The target was the DUF1643 domain-containing protein from Bifidobacterium.

Target sequence: MRRLIAEMPNTYIRSLADISEDGRYRYELSRTWDDALPSIAFILLNPSTADAYTDDRTVEHCVAYARRWGYGTVSMYNLYAYRTTYPKELEAQGFPIGPQNDEILKSVAASGIRIIVAWGNNAPAERINAVMAIIGRPVECLGINKNGSPKHPSRLSYNLQPQAWPY

Starting minibinder: VQALRWAIDDDQRNLRDNQQGLREVRRMFREFLRESSDREERRQLRQNKRKIVMEYNEILRELRQDIRENRRALRRELRRLGLPLR

In silico complex, binder last:
């Protein structure tokens, strides 16, 4: 256990991103470091700069959590597949979901994979309700904001344990 | 006004959590280095420690900046509303 914290982060067997042809949408990002261990999924608000070759802070947090919790693959999904680093741009564009995003979320839900929700306190309630209807089962989170939403990882400690998210 | 107070509170909790996480990381690396005698292993441990410490410090810096900005915004809003500056 102590060596997991000391290991070089971000050494991967596989590193994938499902990005639309025009580059506007990222439907999935995954990182694998141990094929013998199970997979875990995170659902966030929307993708930012990370792609098949580059991790951002959010990916680094999710990888660190998954390694600490005993997983060998992390897969990352979003409420909205539209790529931007600026949350106000997401709103200004009308919260674009991406035409394939709900189908991908349905596949994630059907797989039975453990799901951590982490989209933060700015997600529209209608979209949350739609995605939770797709998932159809209990999920976990990294913490709960005062408004009941699940915390986003970017300001959180790397030393967290998942907890039930009461939807 | 209450939304700004809640944002400051949340940032302060995250600050404390990251400070504790950084202390734990430093303690763990001290123990790893105390237990290690291999030169290459020790070099790798020091490199990993530097990277992780740098990442924590970046998060702490950003949290402190967010708190400063939100406190400034809170003071402006209290003045606009004619309320006590607290």
């Amino acid at each position: 256990m102590r060596r997991l914290i000391a290991e070089m982060p971000n050494t991967y067997i596989r590193s994938l991103a499902d990005i639309s042809e025009d580059g506007r949408y990222r439907y999935e990002l995954s990182r694998t470091w141990d094929d013998a261990l199970p997979s875990i999924a995170f659902i966030l608000l929307n993708p930012s700069t990370a792609d098949a070759y580059t991790d951002d802070r959010t990916v680094e947090h999710c990888v660190a959590y998954a390694r600490r919790w005993g997983y060998g693959t992390v897969s990352m999904y979003n409420l909205y597949a539209y790529r931007t680093t600026y949350p106000k741009e997401l709103e200004a564009q009308g919260f674009p979901i991406g035409p394939q995003n709900d189908e991908i979320l349905k596949s994630v839900a059907a797989s039975g994979i453990r799901i951590i929700v982490a989209w933060g306190n700015n997600a529209p309630a209608e979209r949350i309700n739609a995605v939770m209807a797709i998932i159809g089962r209990p999920v976990e989170c990294l913490g709960i904001n005062k408004n009941g939403s699940p915390k986003h990882p970017s300001r959180l400690s790397y030393n967290l344990q998942p907890q039930a998210w009461p939807y | 006004v209450q939304a700004l107070r809640w944002a400051i509170d949340d940032d302060q909790r995250n600050l404390r959590d990251n400070q504790q996480g950084l202390r734990e990381v430093r303690r763990m690396f001290r123990e790893f280095l105390r237990e290690s005698s291999d030169r290459e292993e020790r070099r790798q441990l020091r490199q990993n420690k530097r990277k992780i410490v740098m990442e924590y410090n970046e998060i702490l810096r950003e949290l402190r900046q967010d708190i400063r900005e939100n406190r400034r915004a809170l003071r402006r809003e209290l003045r606009r509303l004619g309320l006590p500056l607290r």

All structures and outcomes here were predicted computationally, and none was tested in the lab.

The first variant, F32Y/I59T, underperformed the starting design in silico. Binder F32, on helix 1, had rested against target R2 and A6, and I59, on helix 2, against target R57 and R155. The variant could not be placed reliably on the target. Both substitutions put a hydroxyl into a nonpolar contact, so either may have been responsible.

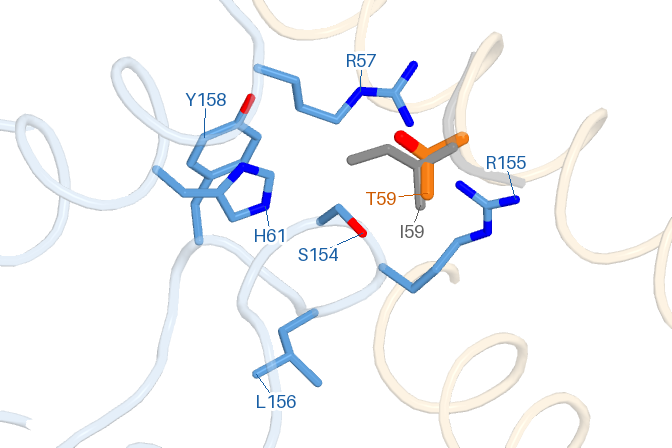
I59T overlaid on the earlier pose near target R57 and R155, with the old side chain gray, the new one orange and target residues blue. Throughout, dashed lines are the polar contacts of just the one model drawn; the text follows the consensus of the predictions, so the two can differ.

N14I, on helix 1, was predicted to impair binding. The asparagine had only grazed target K151, R155 and L156, yet isoleucine left the binding mode uncertain. A polar side chain may have suited those two positive neighbours better.

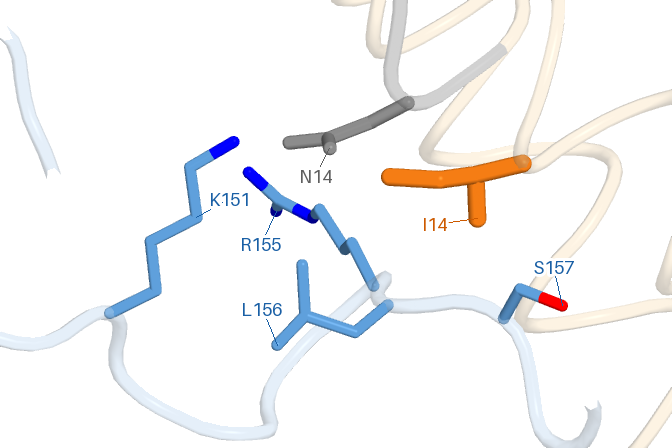
N14I beside target K151, R155 and L156.

With E62D, computed binding went down. The helix 2 glutamate had formed salt bridges with target R57 and R155. No dependable complex emerged, but aspartate carries the same charge one methylene closer to the backbone, which suggested that reach mattered.

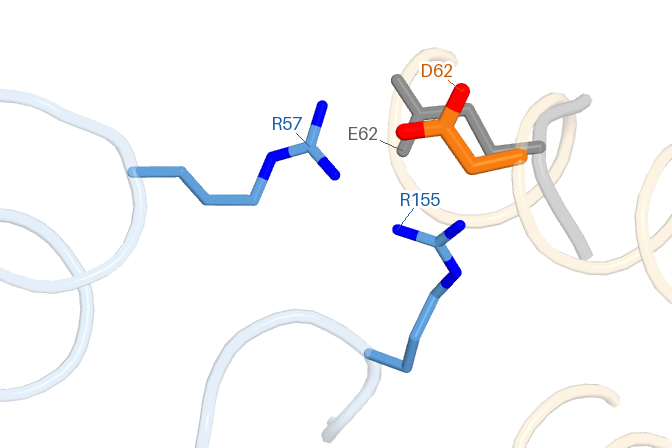
E62D on the earlier pose, with target R57 and R155.

G21L/E55N made the modelled interface deteriorate. Binder G21 had just brushed target S157, while binder E55 had hydrogen-bonded to target Y158 despite lying near the like-charged target E60. Leucine may have crowded the loop, or asparagine may have missed the hydrogen bond; the model was too uncertain to tell.

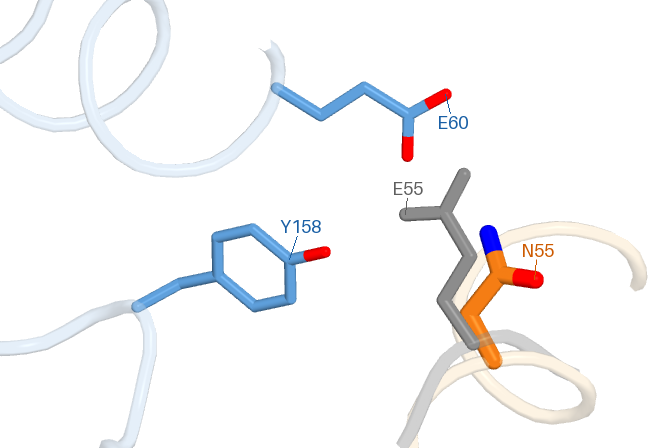
E55N on the earlier pose, with target E60 and Y158.

N48E was predicted to destabilize the complex. This helix 2 asparagine had hydrogen-bonded to the backbone of target A6 and touched target M8. Glutamate cannot normally donate a hydrogen bond, a possible reason why the variant found no convincing fit.

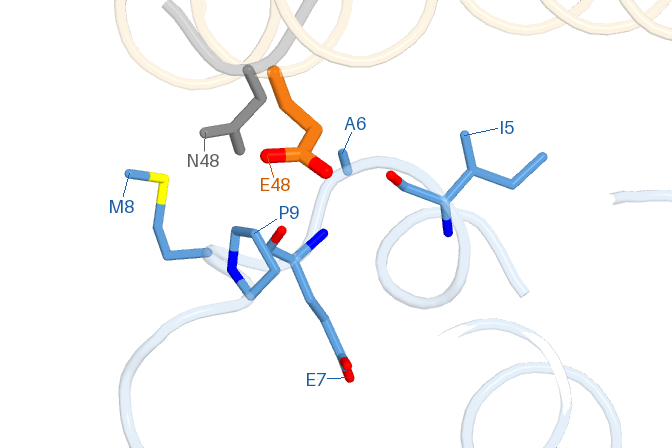
N48E near target A6, E7 and M8.

Y56W underperformed in silico. The helix 2 tyrosine had lain against target Y158, whereas tryptophan gave no trustworthy arrangement. An aromatic ring alone was apparently insufficient, perhaps because its size or the hydroxyl mattered.

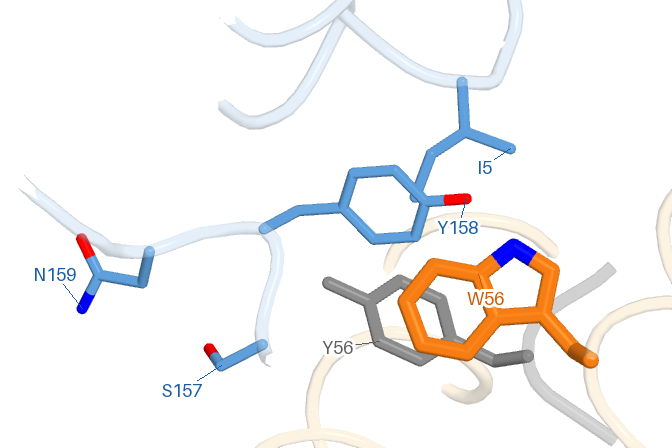
Y56W beside target S157, Y158 and N159.

For E35L/K51G, computed binding fell. Binder E35 had made a salt bridge with target R2, and binder K51 had leaned on target P9. The new contacts were unresolved, but leucine removed a charge, and glycine removed a side chain and may have loosened helix 2.

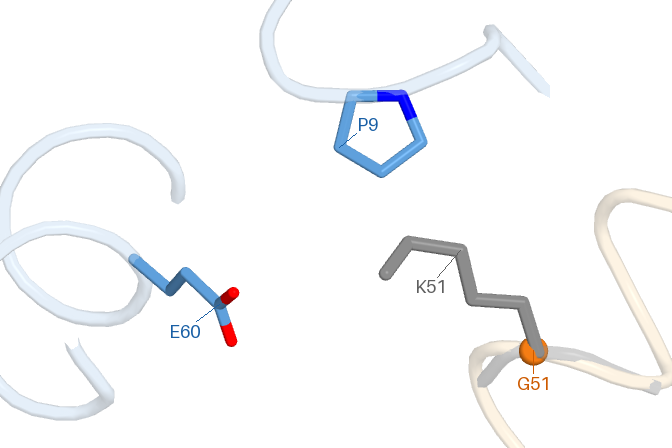
K51G on the earlier pose, with target P9 and E60.

N18V was predicted to improve binding greatly and became the working design. The helix 1 asparagine had hydrogen-bonded to the backbone of target R155 and touched S157; valine instead met target L156, a natural nonpolar partner.

Further along the helix, binder W6 gained contact with target N147 and binder D9 a salt bridge with target K146. Binder D10 picked up target N145 but lost its bridge to target K151. The gain may therefore have reflected this wider adjustment as much as the valine contact itself.

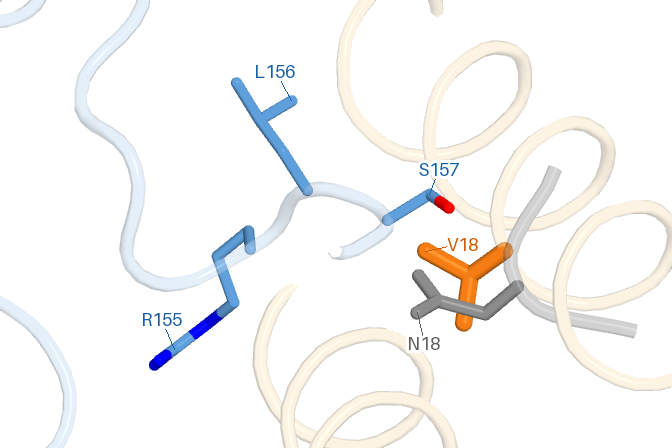
N18V beside target R155, L156 and S157.

With Y56N/L63D added to the working design, the modelled interface deteriorated sharply. Binder Y56 had been nestled against target S157 and Y158, hydrogen-bonding to the former and to the backbone of the latter, while binder L63 had lain along target R155. No reliable placement remained, plausibly because short polar residues could not replace that packing, even with aspartate near an arginine.

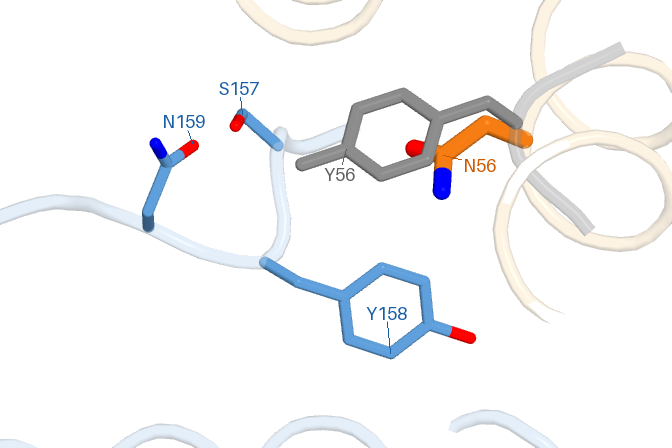
Y56N on the earlier pose, with target S157 and Y158.

E55T on its own sent computed binding far down. The glutamate had both touched and hydrogen-bonded to target Y158, and with threonine the complex was poorly defined. In this background, losing those contacts seemingly outweighed any relief of the repulsion from target E60.

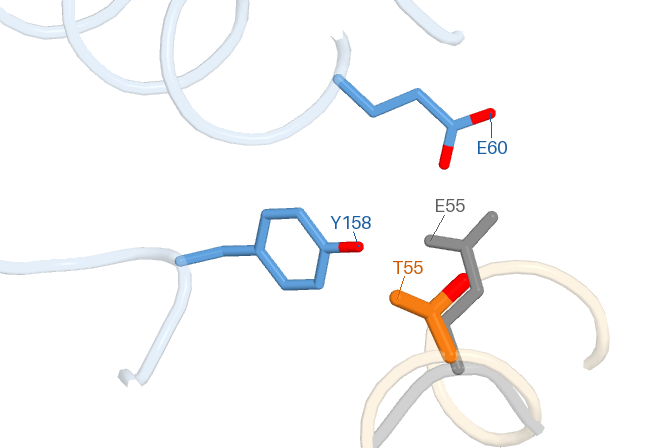
E55T on the earlier pose, with target E60 and Y158.

E35W/Y56K was predicted to destabilize the complex severely. Binder E35 had by then been only skimming target R2, whereas Y56 had been closely engaged with target S157 and Y158. That made the lost tyrosine the likelier cause, although a double substitution with no credible pose could not establish it.

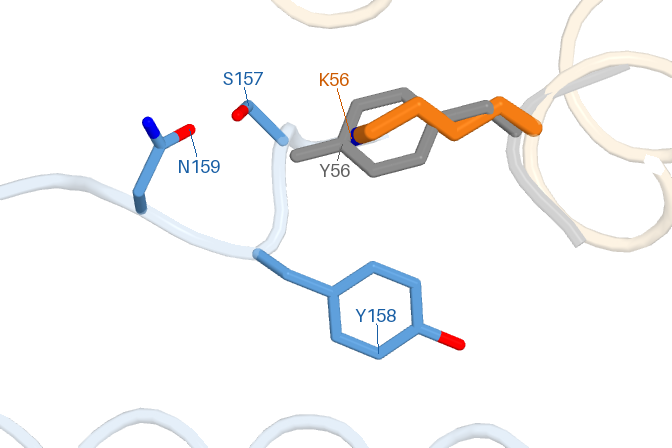
Y56K on the earlier pose, with target S157 and Y158.

D10Q/L63Y underperformed by a wide margin in silico. Binder D10 had fitted against target N145 and K146, with a hydrogen bond to the K146 backbone, and binder L63 against target R155. Both replacements were larger and may have fitted poorly, but the prediction was too uncertain to show how.

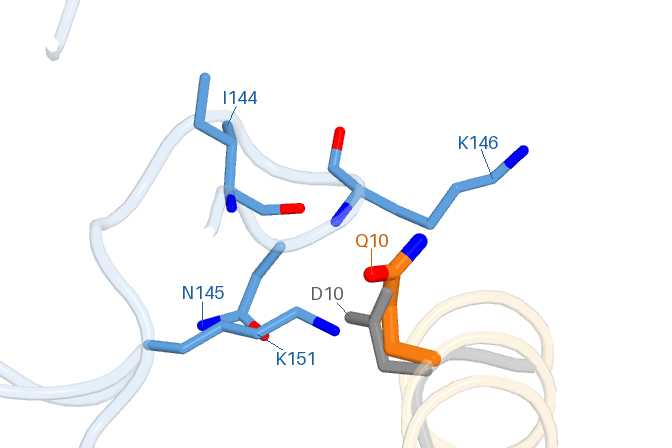
D10Q on the earlier pose, with target N145 and K146.

R13E improved the modelled interface and joined N18V in the working design. The helix 1 arginine had touched target K146, holding a positive charge near both that lysine and target K151. Glutamate formed a salt bridge with K151, so turning repulsion into attraction was the probable benefit. Binder N14 and L45 also gained contacts with target L156 and E7, respectively, while binder D9 lost its bridge to K146, and binder N48 and I52 their packing against target M8.

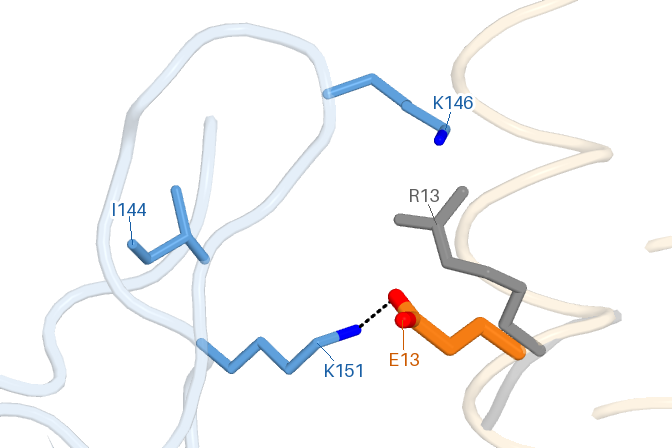
R13E near target K146 and K151.

F32A/Y56H was predicted to impair binding. Binder F32 had covered target R2, R3 and A6, whereas alanine made no lasting contact. Histidine still touched target Y158 but lost the tyrosine's hydrogen bond to that residue's backbone and its contact with target S157. New salt bridges from binder D10 and E13 to target K146 apparently did not compensate.

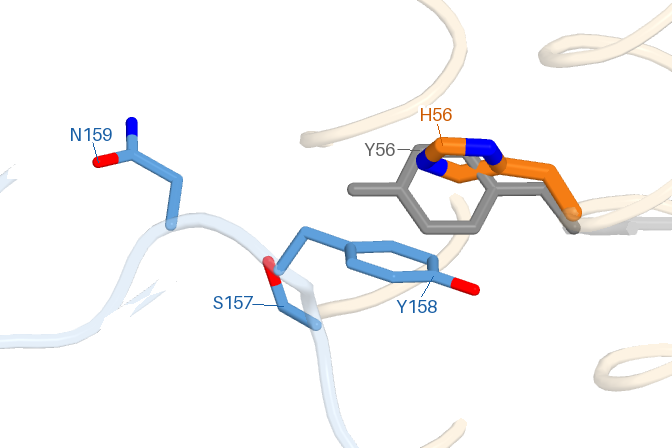
Y56H beside target S157, Y158 and N159.

With I59L, computed binding dropped steeply. Isoleucine had contacted target R57 and R155; leucine kept R155 but exchanged R57 for target Y158. Binder V18 also shifted from target L156 to S157, while binder D10 and E13 again bridged to target K146. Isoleucine's branching may have fitted the arginines better, though the contacts did not fully explain so large a loss.

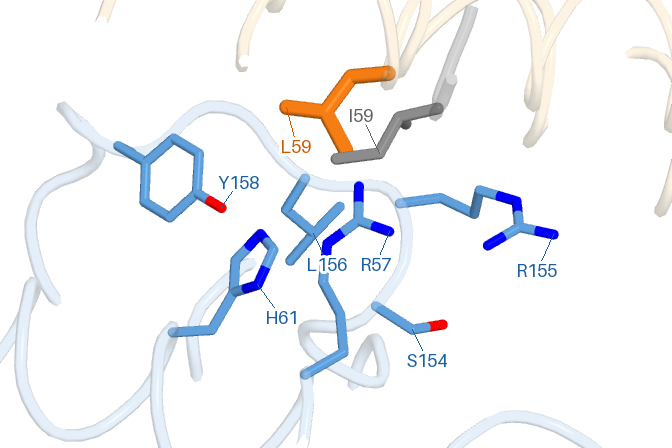
I59L among target R57, R155 and Y158.

L63M/D66Q made the modelled interface deteriorate badly. Both helix 2 residues had engaged target R155, L63 through packing and D66 through a salt bridge. The variant had no well-defined binding mode, and either the missing charge or the more flexible methionine could have contributed.

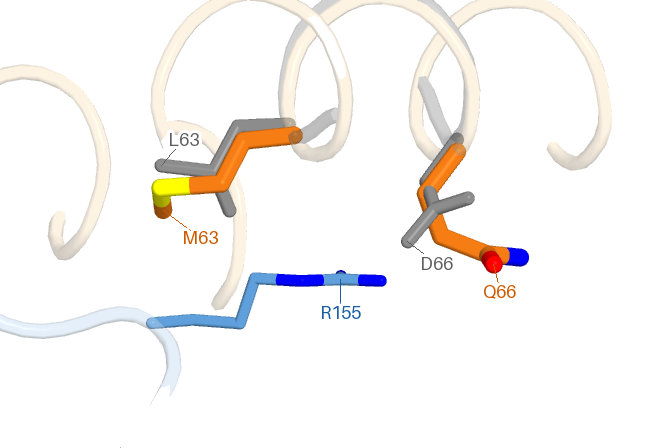
L63M/D66Q on the earlier pose, with target R155.

The reversion V18N left computed binding essentially unchanged, and the working design kept valine. Asparagine regained its hydrogen bond to the target R155 backbone and its contact with S157, while binder positions 14 and 18 both lost their packing against target L156. Valine's earlier advantage thus seemed to depend on context, perhaps because binder E13 now helped secure this helix.

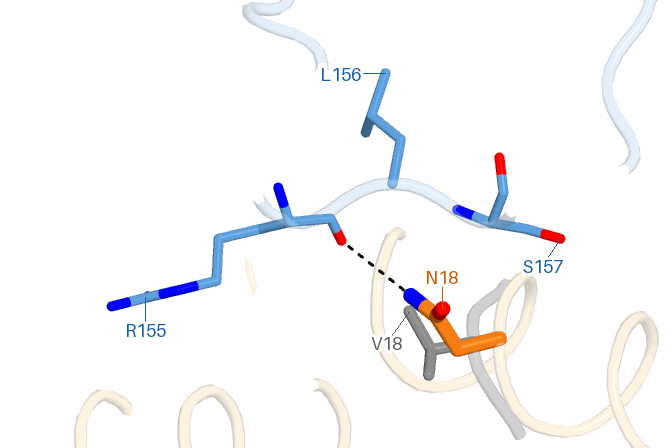
V18N beside target R155, L156 and S157.

M28E/E55T outperformed the working design in silico, and both substitutions were kept. On helix 1, M28 had touched target A6; glutamate lay against target R3, L4 and I5 and hydrogen-bonded to the backbone of L4 and I5. A carboxylate suits the exposed amides at the start of a helix, so it may have acted as a cap. Binder F29, L45 and N48 also gained contacts with target I5.

At binder position 55, threonine gave up the hydrogen bond to target Y158, removed the like charge near target E60 and touched target R57. E55T alone had fared very poorly in an earlier background, but M28E was never tried alone, so the credit belonged to the pair.

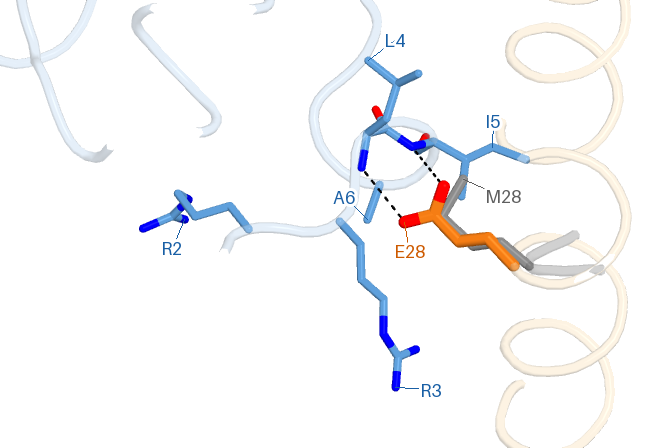
M28E beside target R3, L4 and I5.

The best design overall was R13E/N18V/M28E/E55T, which had a confidently modelled interface and far outperformed the start in silico.

Final sequence: VQALRWAIDDDQENLRDVQQGLREVRREFREFLRESSDREERRQLRQNKRKIVMTYNEILRELRQDIRENRRALRRELRRLGLPLR

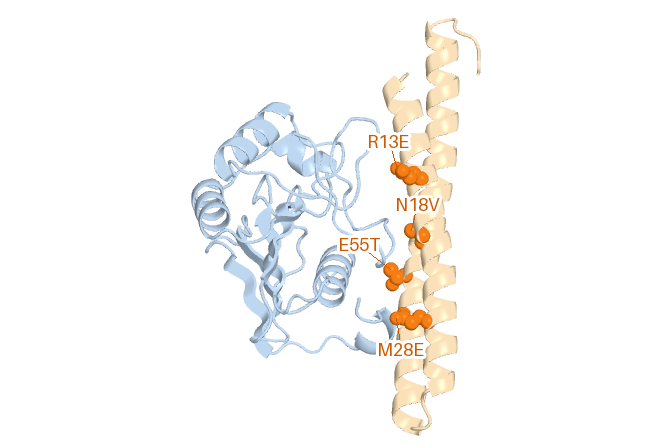
The final complex, with the target pale blue, the binder pale orange and side chains that differ from the start as orange spheres.

On helix 2, the predictions favored acidic and aliphatic side chains around target R57 and R155: a full-length glutamate at binder position 62 and isoleucine at 59, supported by E58, L63 and D66. They also favored tyrosine at 56 against target S157 and Y158, and asparagine at 48 against the backbone near the target's N-terminus.

On helix 1, they favored an acid at 13 facing target K151 and a polar residue at 14, with binder D10 retained against target K146 and binder F32 against target R3 and A6. Valine at 18 suited target L156, although asparagine did about as well once E13 was present. Glutamate at 28, facing the backbone of target L4 and I5, was favored together with threonine at 55.

The predictions argued against arginine beside the target's lysines, shortening binder E55 in isolation, and assuming that conservative substitutions were safe: E62D, Y56W and especially I59L all lowered computed binding.